# Substitutions in a minibinder against a YppF-like protein

The target was a YppF-like protein from Bacillaceae, possibly one domain of it.

Target sequence: MNVHELRVKFFQFREYETENANELLDFAKRVYIQNEISICDYRNLVRELESLGAEIPEDNIDHSLIENSF

Its site combined a helical surface, including Y32, I33, I39, R43 and V46, with a loop stretch running from I56 to F70. The binder was an 89-residue miniprotein that met this site with two helices.

Starting design: SKKIMRTIRKIHRTKQQIIRYQREFNRVMYDLMAAANNPGGPYYQYVGDYQRDADRVKGKINKLLRRLAKLQKKARRLIKEYQKALANQ

The two are predicted to dock like this:
């Protein structure tokens, strides 16, 4: 999987488009955690997203996993 | 009302646990990526260990997500029952 394919998947999930590399990185983590992509795909996406300006986030929390009003 | 508040508090704690494991996941994935991307480095021999740690943390996050979903379903049910009871006054 490449970043273009990740953007398509992002649009299918969120129903809006994004060019934000950090938003795409958070989504890649989500789909890897949920077993939708392999570790090899995740590694490739991270490298590509880093080259596009994504920050490697020890402190970046993916709030989409807990995004309910409760 | 007391049952609702207890359930909401459990939801909050579960979300906090997910946040803590996401931080651990980020740390383990950083180590995994750094090791895997440097085959000549001192940590390449531990790539398998880092992968097992990542899988363990991923498993914990997925378990907590299932627990969160169950608690949120319970909270919605309790609120609906409370609203129904008020309507029958």
């Amino acid at each position: 999987m490449n970043v273009h394919e990740l953007r398509v998947k992002f649009f299918q999930f969120r129903e809006y488009e994004t060019e934000n590399a950090n938003e795409l990185l958070d989504f890649a983590k989500r789909v890897y955690i949920q077993n939708e992509i392999s570790i090899c795909d995740y590694r490739n996406l991270v490298r590509e997203l880093e080259s596009l300006g994504a920050e490697i986030p020890e402190d970046n929390i993916d709030h989409s996993l807990i995004e309910n009003s409760f | 009302s007391k049952k609702i508040m207890r359930t909401i508090r459990k939801i909050h704690r579960t979300k906090q646990q997910i946040i803590r494991y996401q931080r651990e996941f980020n740390r383990v994935m950083y180590d995994l990526m750094a090791a895997a991307n440097n085959p000549g480095g001192p940590y390449y021999q531990y790539v398998g260990d880092y992968q097992r740690d990542a899988d363990r943390v991923k498993g914990k996050i997925n378990k907590l997500l299932r627990r969160l979903a169950k608690l949120q379903k319970k909270a919605r049910r309790l609120i609906k029952e409370y609203q129904k009871a008020l309507a029958n006054q």

All structures and binding outcomes here were computed, and none was measured in an experiment. Each variant was built on the best design so far, called the template, and compared with it. Below, residues belong to the binder unless marked as the target's.

## N26T + I61V + L65F

The predicted effect of N26T + I61V + L65F on binding was negative. N26 had hydrogen-bonded to target K29 and the backbone of target E58 and N60, while I61 and L65 touched target I33 and L65, respectively. The variant could not be placed reliably, so the cause remained open. The starting design stayed the template.

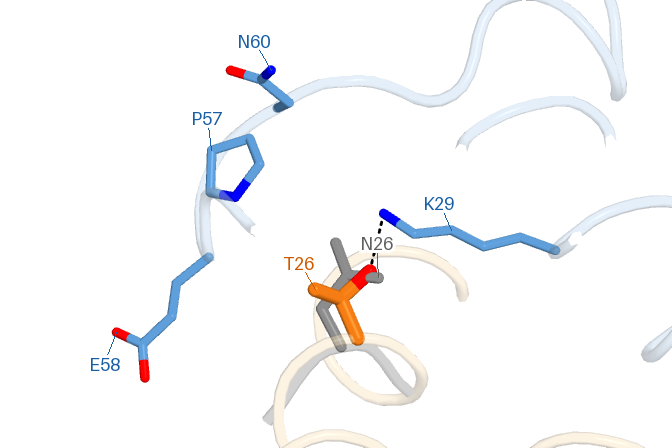
N26T beside target K29, P57, E58 and N60, with the old side chain gray, the new one orange and target residues blue. The close-ups each come from a single predicted structure, whose polar contacts are dashed; only those that persist from model to model count as bonds in the text.

## F25L + M33W + D55M

Following F25L + M33W + D55M, the binder was predicted to bind far more tightly, and it became the template. L25 preserved the packing against target Y32 and I33. W33 traded target R43 and V46 for target I56 and E50, hydrogen-bonding to the latter, and M55 grazed target Y32 and I39. Nearby, L32 and Q51 picked up target R43. No single substitution could be credited.

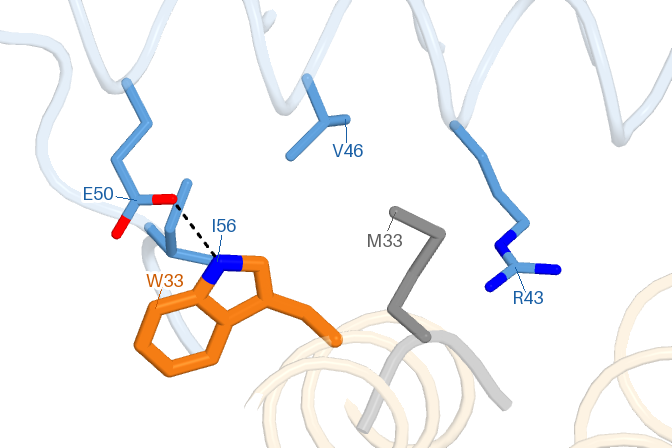
M33W with target R43, V46, E50 and I56.

## Y30K

Against the template, Y30K likely lost on predicted binding and was set aside. Y30 had rested against target E58, whereas lysine only brushed target I56 and E58, forming no salt bridge. W33 also lost its hydrogen bond to target E50, which may have added to the cost.

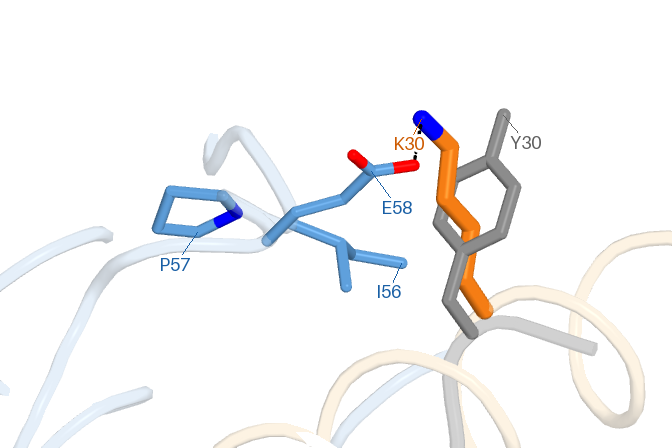
Y30K near target I56, P57 and E58.

## R23M + K58Y

The computed effect of R23M + K58Y was strongly negative, so the template stood. K58 had lain against target Y32 and I33 and hydrogen-bonded to target N35; tyrosine bonded to target R30 instead. M23 lacked the arginine's contact with target I61. The binder shifted and L25 lost its packing, suggesting that one or both original residues helped to position it.

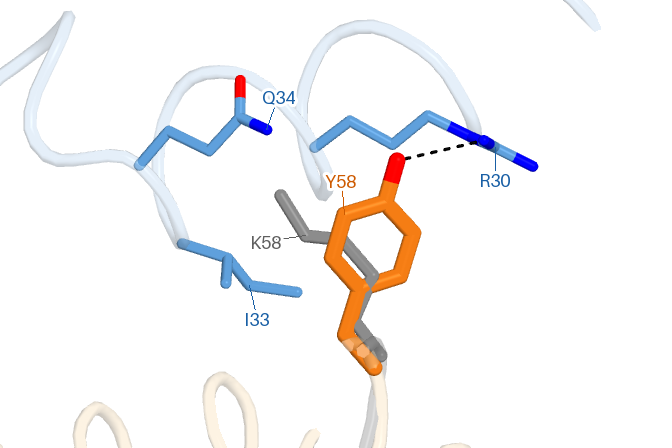
K58Y with target R30, I33 and Q34, the old binder superimposed on the new pose.

## L25S + I61Y + Q72V

With L25S + I61Y + Q72V, the binder was expected to bind far less tightly and was dropped. No dependable bound arrangement emerged. Small, polar serine probably could not replace leucine against target Y32 and I33, but the variant also added bulk near target I33 and removed Q72, which had hydrogen-bonded to target N68 and the target F70 backbone.

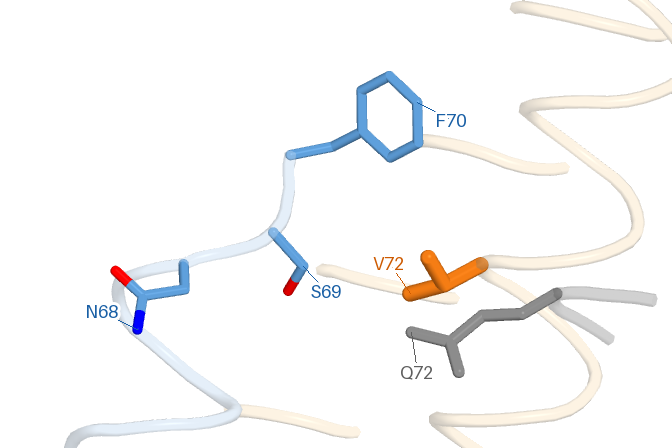
Q72V beside target N68, S69 and F70.

## W33M + R76A

W33M + R76A likely won on predicted binding and supplied the next template. The restored methionine gave up the hydrogen bond to target E50 and settled against target R43, V46 and R47. Its flexible chain may have suited the valine and the nonpolar stems of the arginines. Position 76 only skimmed target F70 before and after, although its contribution was not isolated.

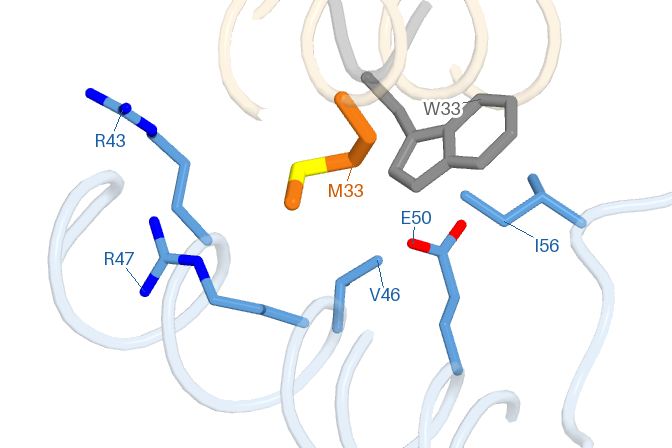
W33M among target R43, V46, R47, E50 and I56.

## M55D

The modelled effect of M55D was roughly neutral, and M55 was retained. Aspartate kept the contact with target I39 and added hydrogen bonds to target Y32. The cost of stripping water from a carboxylate may have offset those bonds.

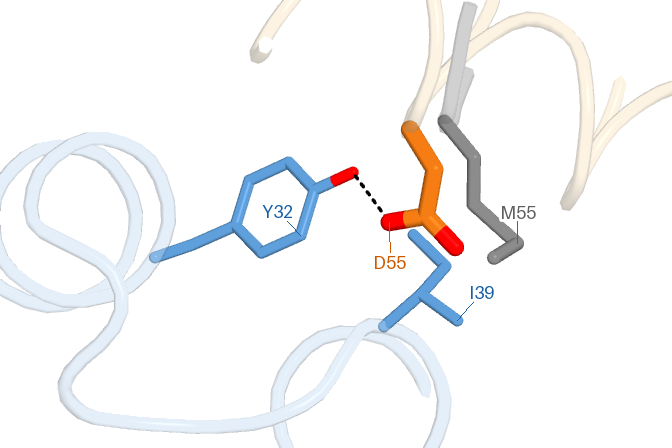
M55D with target Y32 and I39.

## M33I + Q72M

Following M33I + Q72M, weaker binding was predicted, and neither substitution was kept. Shorter, branched isoleucine touched target R43 and V46 but no longer reached target R47. M72 leaned more fully on target F70, while K15 lost a hydrogen bond to the target I66 backbone. Either substitution could have been responsible.

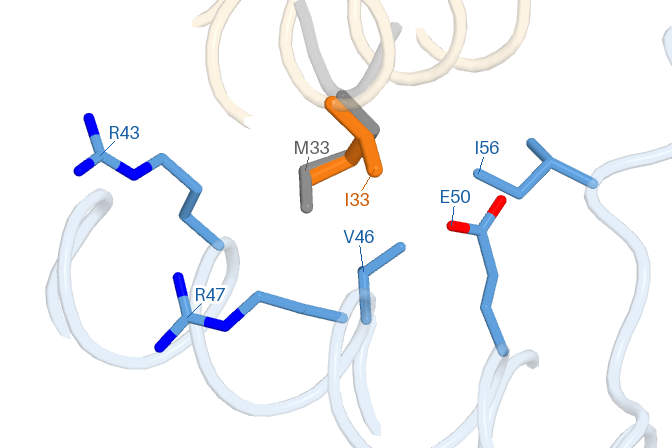
M33I among target R43, V46, R47, E50 and I56.

## Y30K

Against the template, which now carried M33 and A76, Y30K likely won on computed binding and was carried forward. Lysine packed against target I56, which tyrosine had only grazed. Contacts were also lost, including a salt bridge from R27 to target E58, so the gain was not fully explained. The same substitution had lost alongside W33 and R76: its value depended on the background.

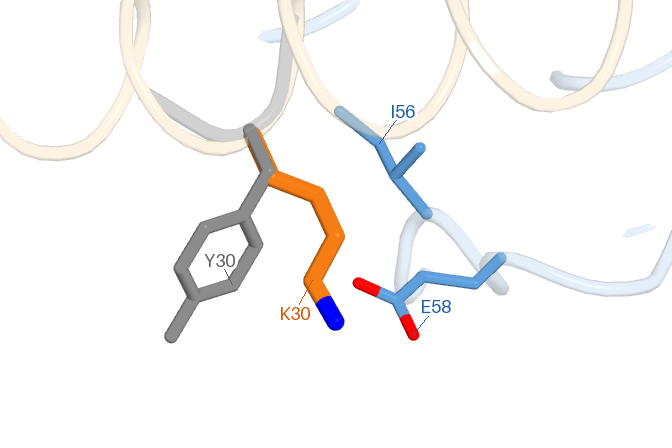
Y30K near target I56 and E58.

## M55D

With K30 in place, the predicted effect of M55D was again about neutral, and the template was unchanged. Aspartate once more touched target I39 and hydrogen-bonded to target Y32. Additional hydrogen bonds thus did not guarantee a better design.

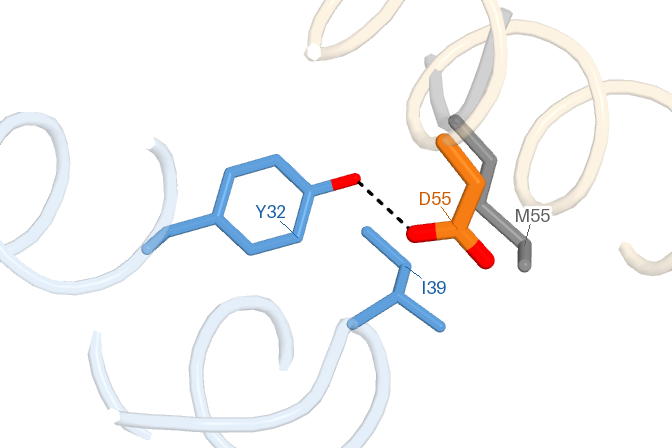
M55D beside target Y32 and I39.

## I11L + L25K

After I11L + L25K, the binder was expected to bind much less tightly and was discarded. Its placement on the target was uncertain. L25 had touched target K29, Y32 and I33, so lysine plausibly brought charge into a nonpolar patch beside another positive residue. Replacing I11, a partner of target F70, may also have mattered.

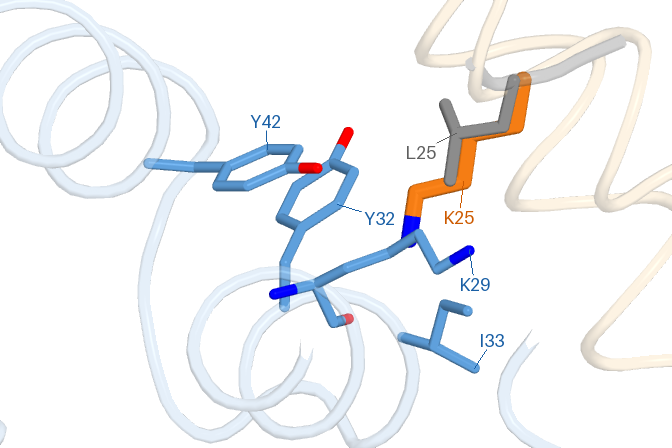
L25K with target K29, Y32, I33 and Y42, the variant superimposed on the template's pose.

## M33E

Against the template, M33E likely lost heavily on predicted binding, so methionine stayed. Glutamate formed salt bridges with target R43 and R47 but gave up the packing on those residues and target V46. Charge pairing apparently could not replace nonpolar contact here.

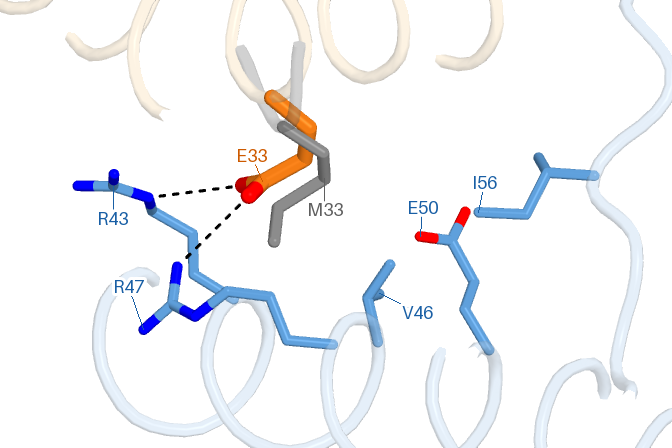
M33E among target R43, V46, R47, E50 and I56.

## I19R + L25F + K30Y

The modelled effect of I19R + L25F + K30Y was strongly negative, and the template was kept. R19 still touched target I61 and I66, but set a charge beside these hydrophobic residues. F25 exchanged target I33 for target Y42, while Y30 remained against target I56. The charge and the two reversions were all plausible causes.

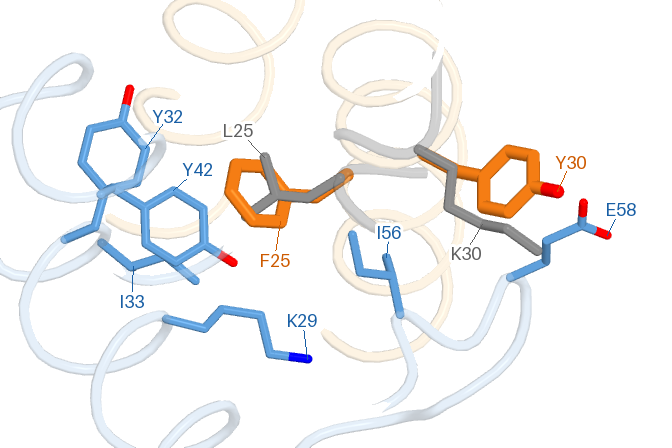
L25F and K30Y with target K29, Y32, I33, Y42, I56 and E58.

## K30G + L65P

Following K30G + L65P, the binder was predicted to bind less tightly and was set aside. Glycine lost the contact with target I56, whereas P65 still touched target L65. Both glycine and proline tend to destabilize helices, so part of the cost may have lain in the binder's fold.

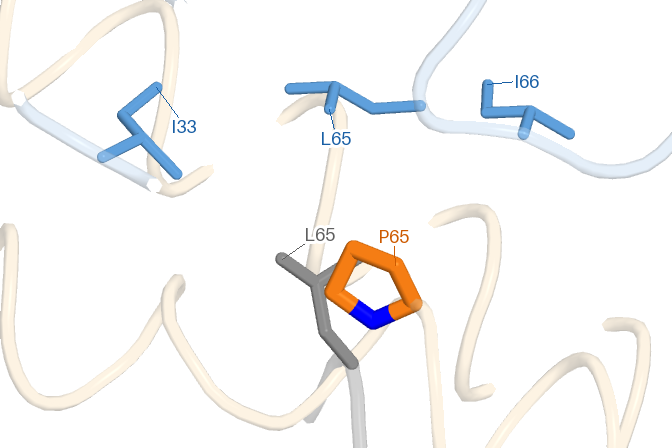
L65P near target I33, L65 and I66.

## M33F

M33F likely lost to the template by a wide margin in computed binding and was rejected. The ring kept target V46 and R47 but exchanged target R43 for target E50, and N26 lost its contacts with target I56 and P57. A rigid ring seemingly fitted less well than methionine.

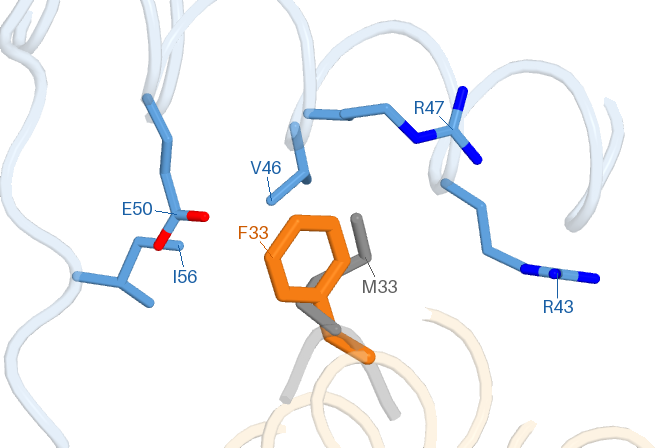
M33F among target R43, V46, R47, E50 and I56.

## M29L + M55D

The predicted effect of M29L + M55D was approximately neutral, leaving the template in place. L29 retained target Y42 and added target K29, while D55 swapped packing on target I39 for hydrogen bonds to target Y32. N26 lost target I56 and P57, so gains and losses may have balanced.

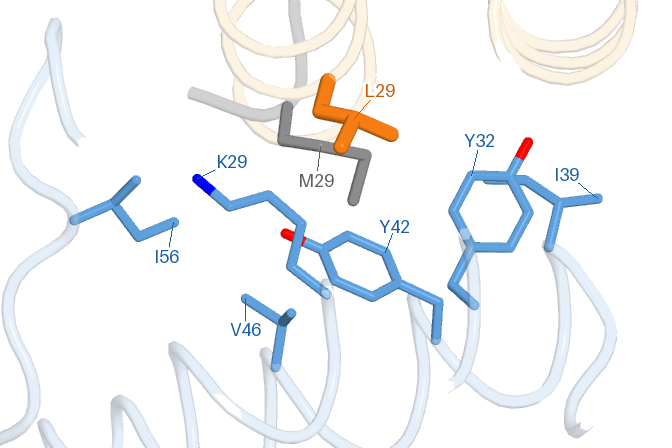
M29L with target K29, Y32, I39, Y42, V46 and I56.

## K58E + L65F + A75T

With K58E + L65F + A75T, far weaker binding was predicted, and the variant was dropped. E58 left target Y32, I33 and N35 for a salt bridge with target R30 and a hydrogen bond to target Q34. F65 and T75 kept their respective partners, target L65 and F70, but the binder shifted, losing first-helix contacts with target I61 and I66. The charge reversal was a plausible cause, though never tested alone.

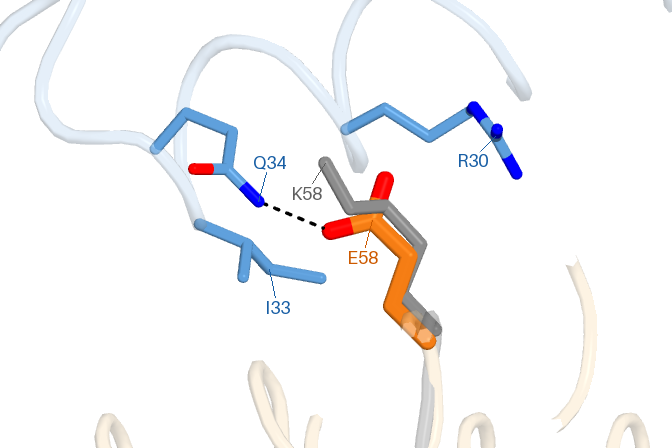
K58E with target R30, I33 and Q34, the old binder superimposed on the new pose.

## What the target wants from a binder

The best design carried F25L + Y30K + D55M + R76A. It had a confidently modelled interface and was predicted to bind far more tightly than the start.

Final design: SKKIMRTIRKIHRTKQQIIRYQRELNRVMKDLMAAANNPGGPYYQYVGDYQRDAMRVKGKINKLLRRLAKLQKKAARLIKEYQKALANQ

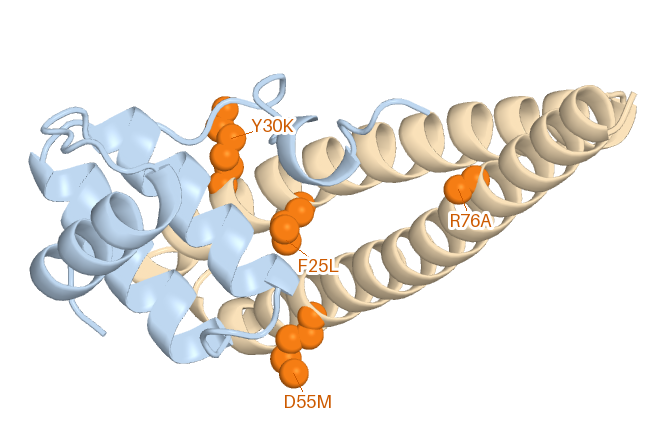
The final complex, with the target pale blue, the binder pale orange and side chains that differ from the start as orange spheres.

On the target's helices, the predictions favored nonpolar side chains of moderate size. The clearest case was methionine at position 33, against target R43, V46 and R47. Leucine at 25, against target Y32 and I33, and lysine at 58, bonded to target N35, were supported only by combined substitutions. Position 55 accepted methionine or aspartate, and position 29 appeared to tolerate leucine.

Along the target's loop, the favored design laid I11, I18, I19, L65, L68 and I79 against the hydrophobic target residues I61, L65, I66 and F70. Polar K15, Q22 and N26 hydrogen-bonded to the loop's backbone. Lysine at 30, against target I56, helped in the background containing M33 and A76.

The predictions disfavored glutamate or phenylalanine at 33. Less conclusively, they argued against polar residues at 25, tyrosine or glutamate at 58, and helix-breaking residues at the interface.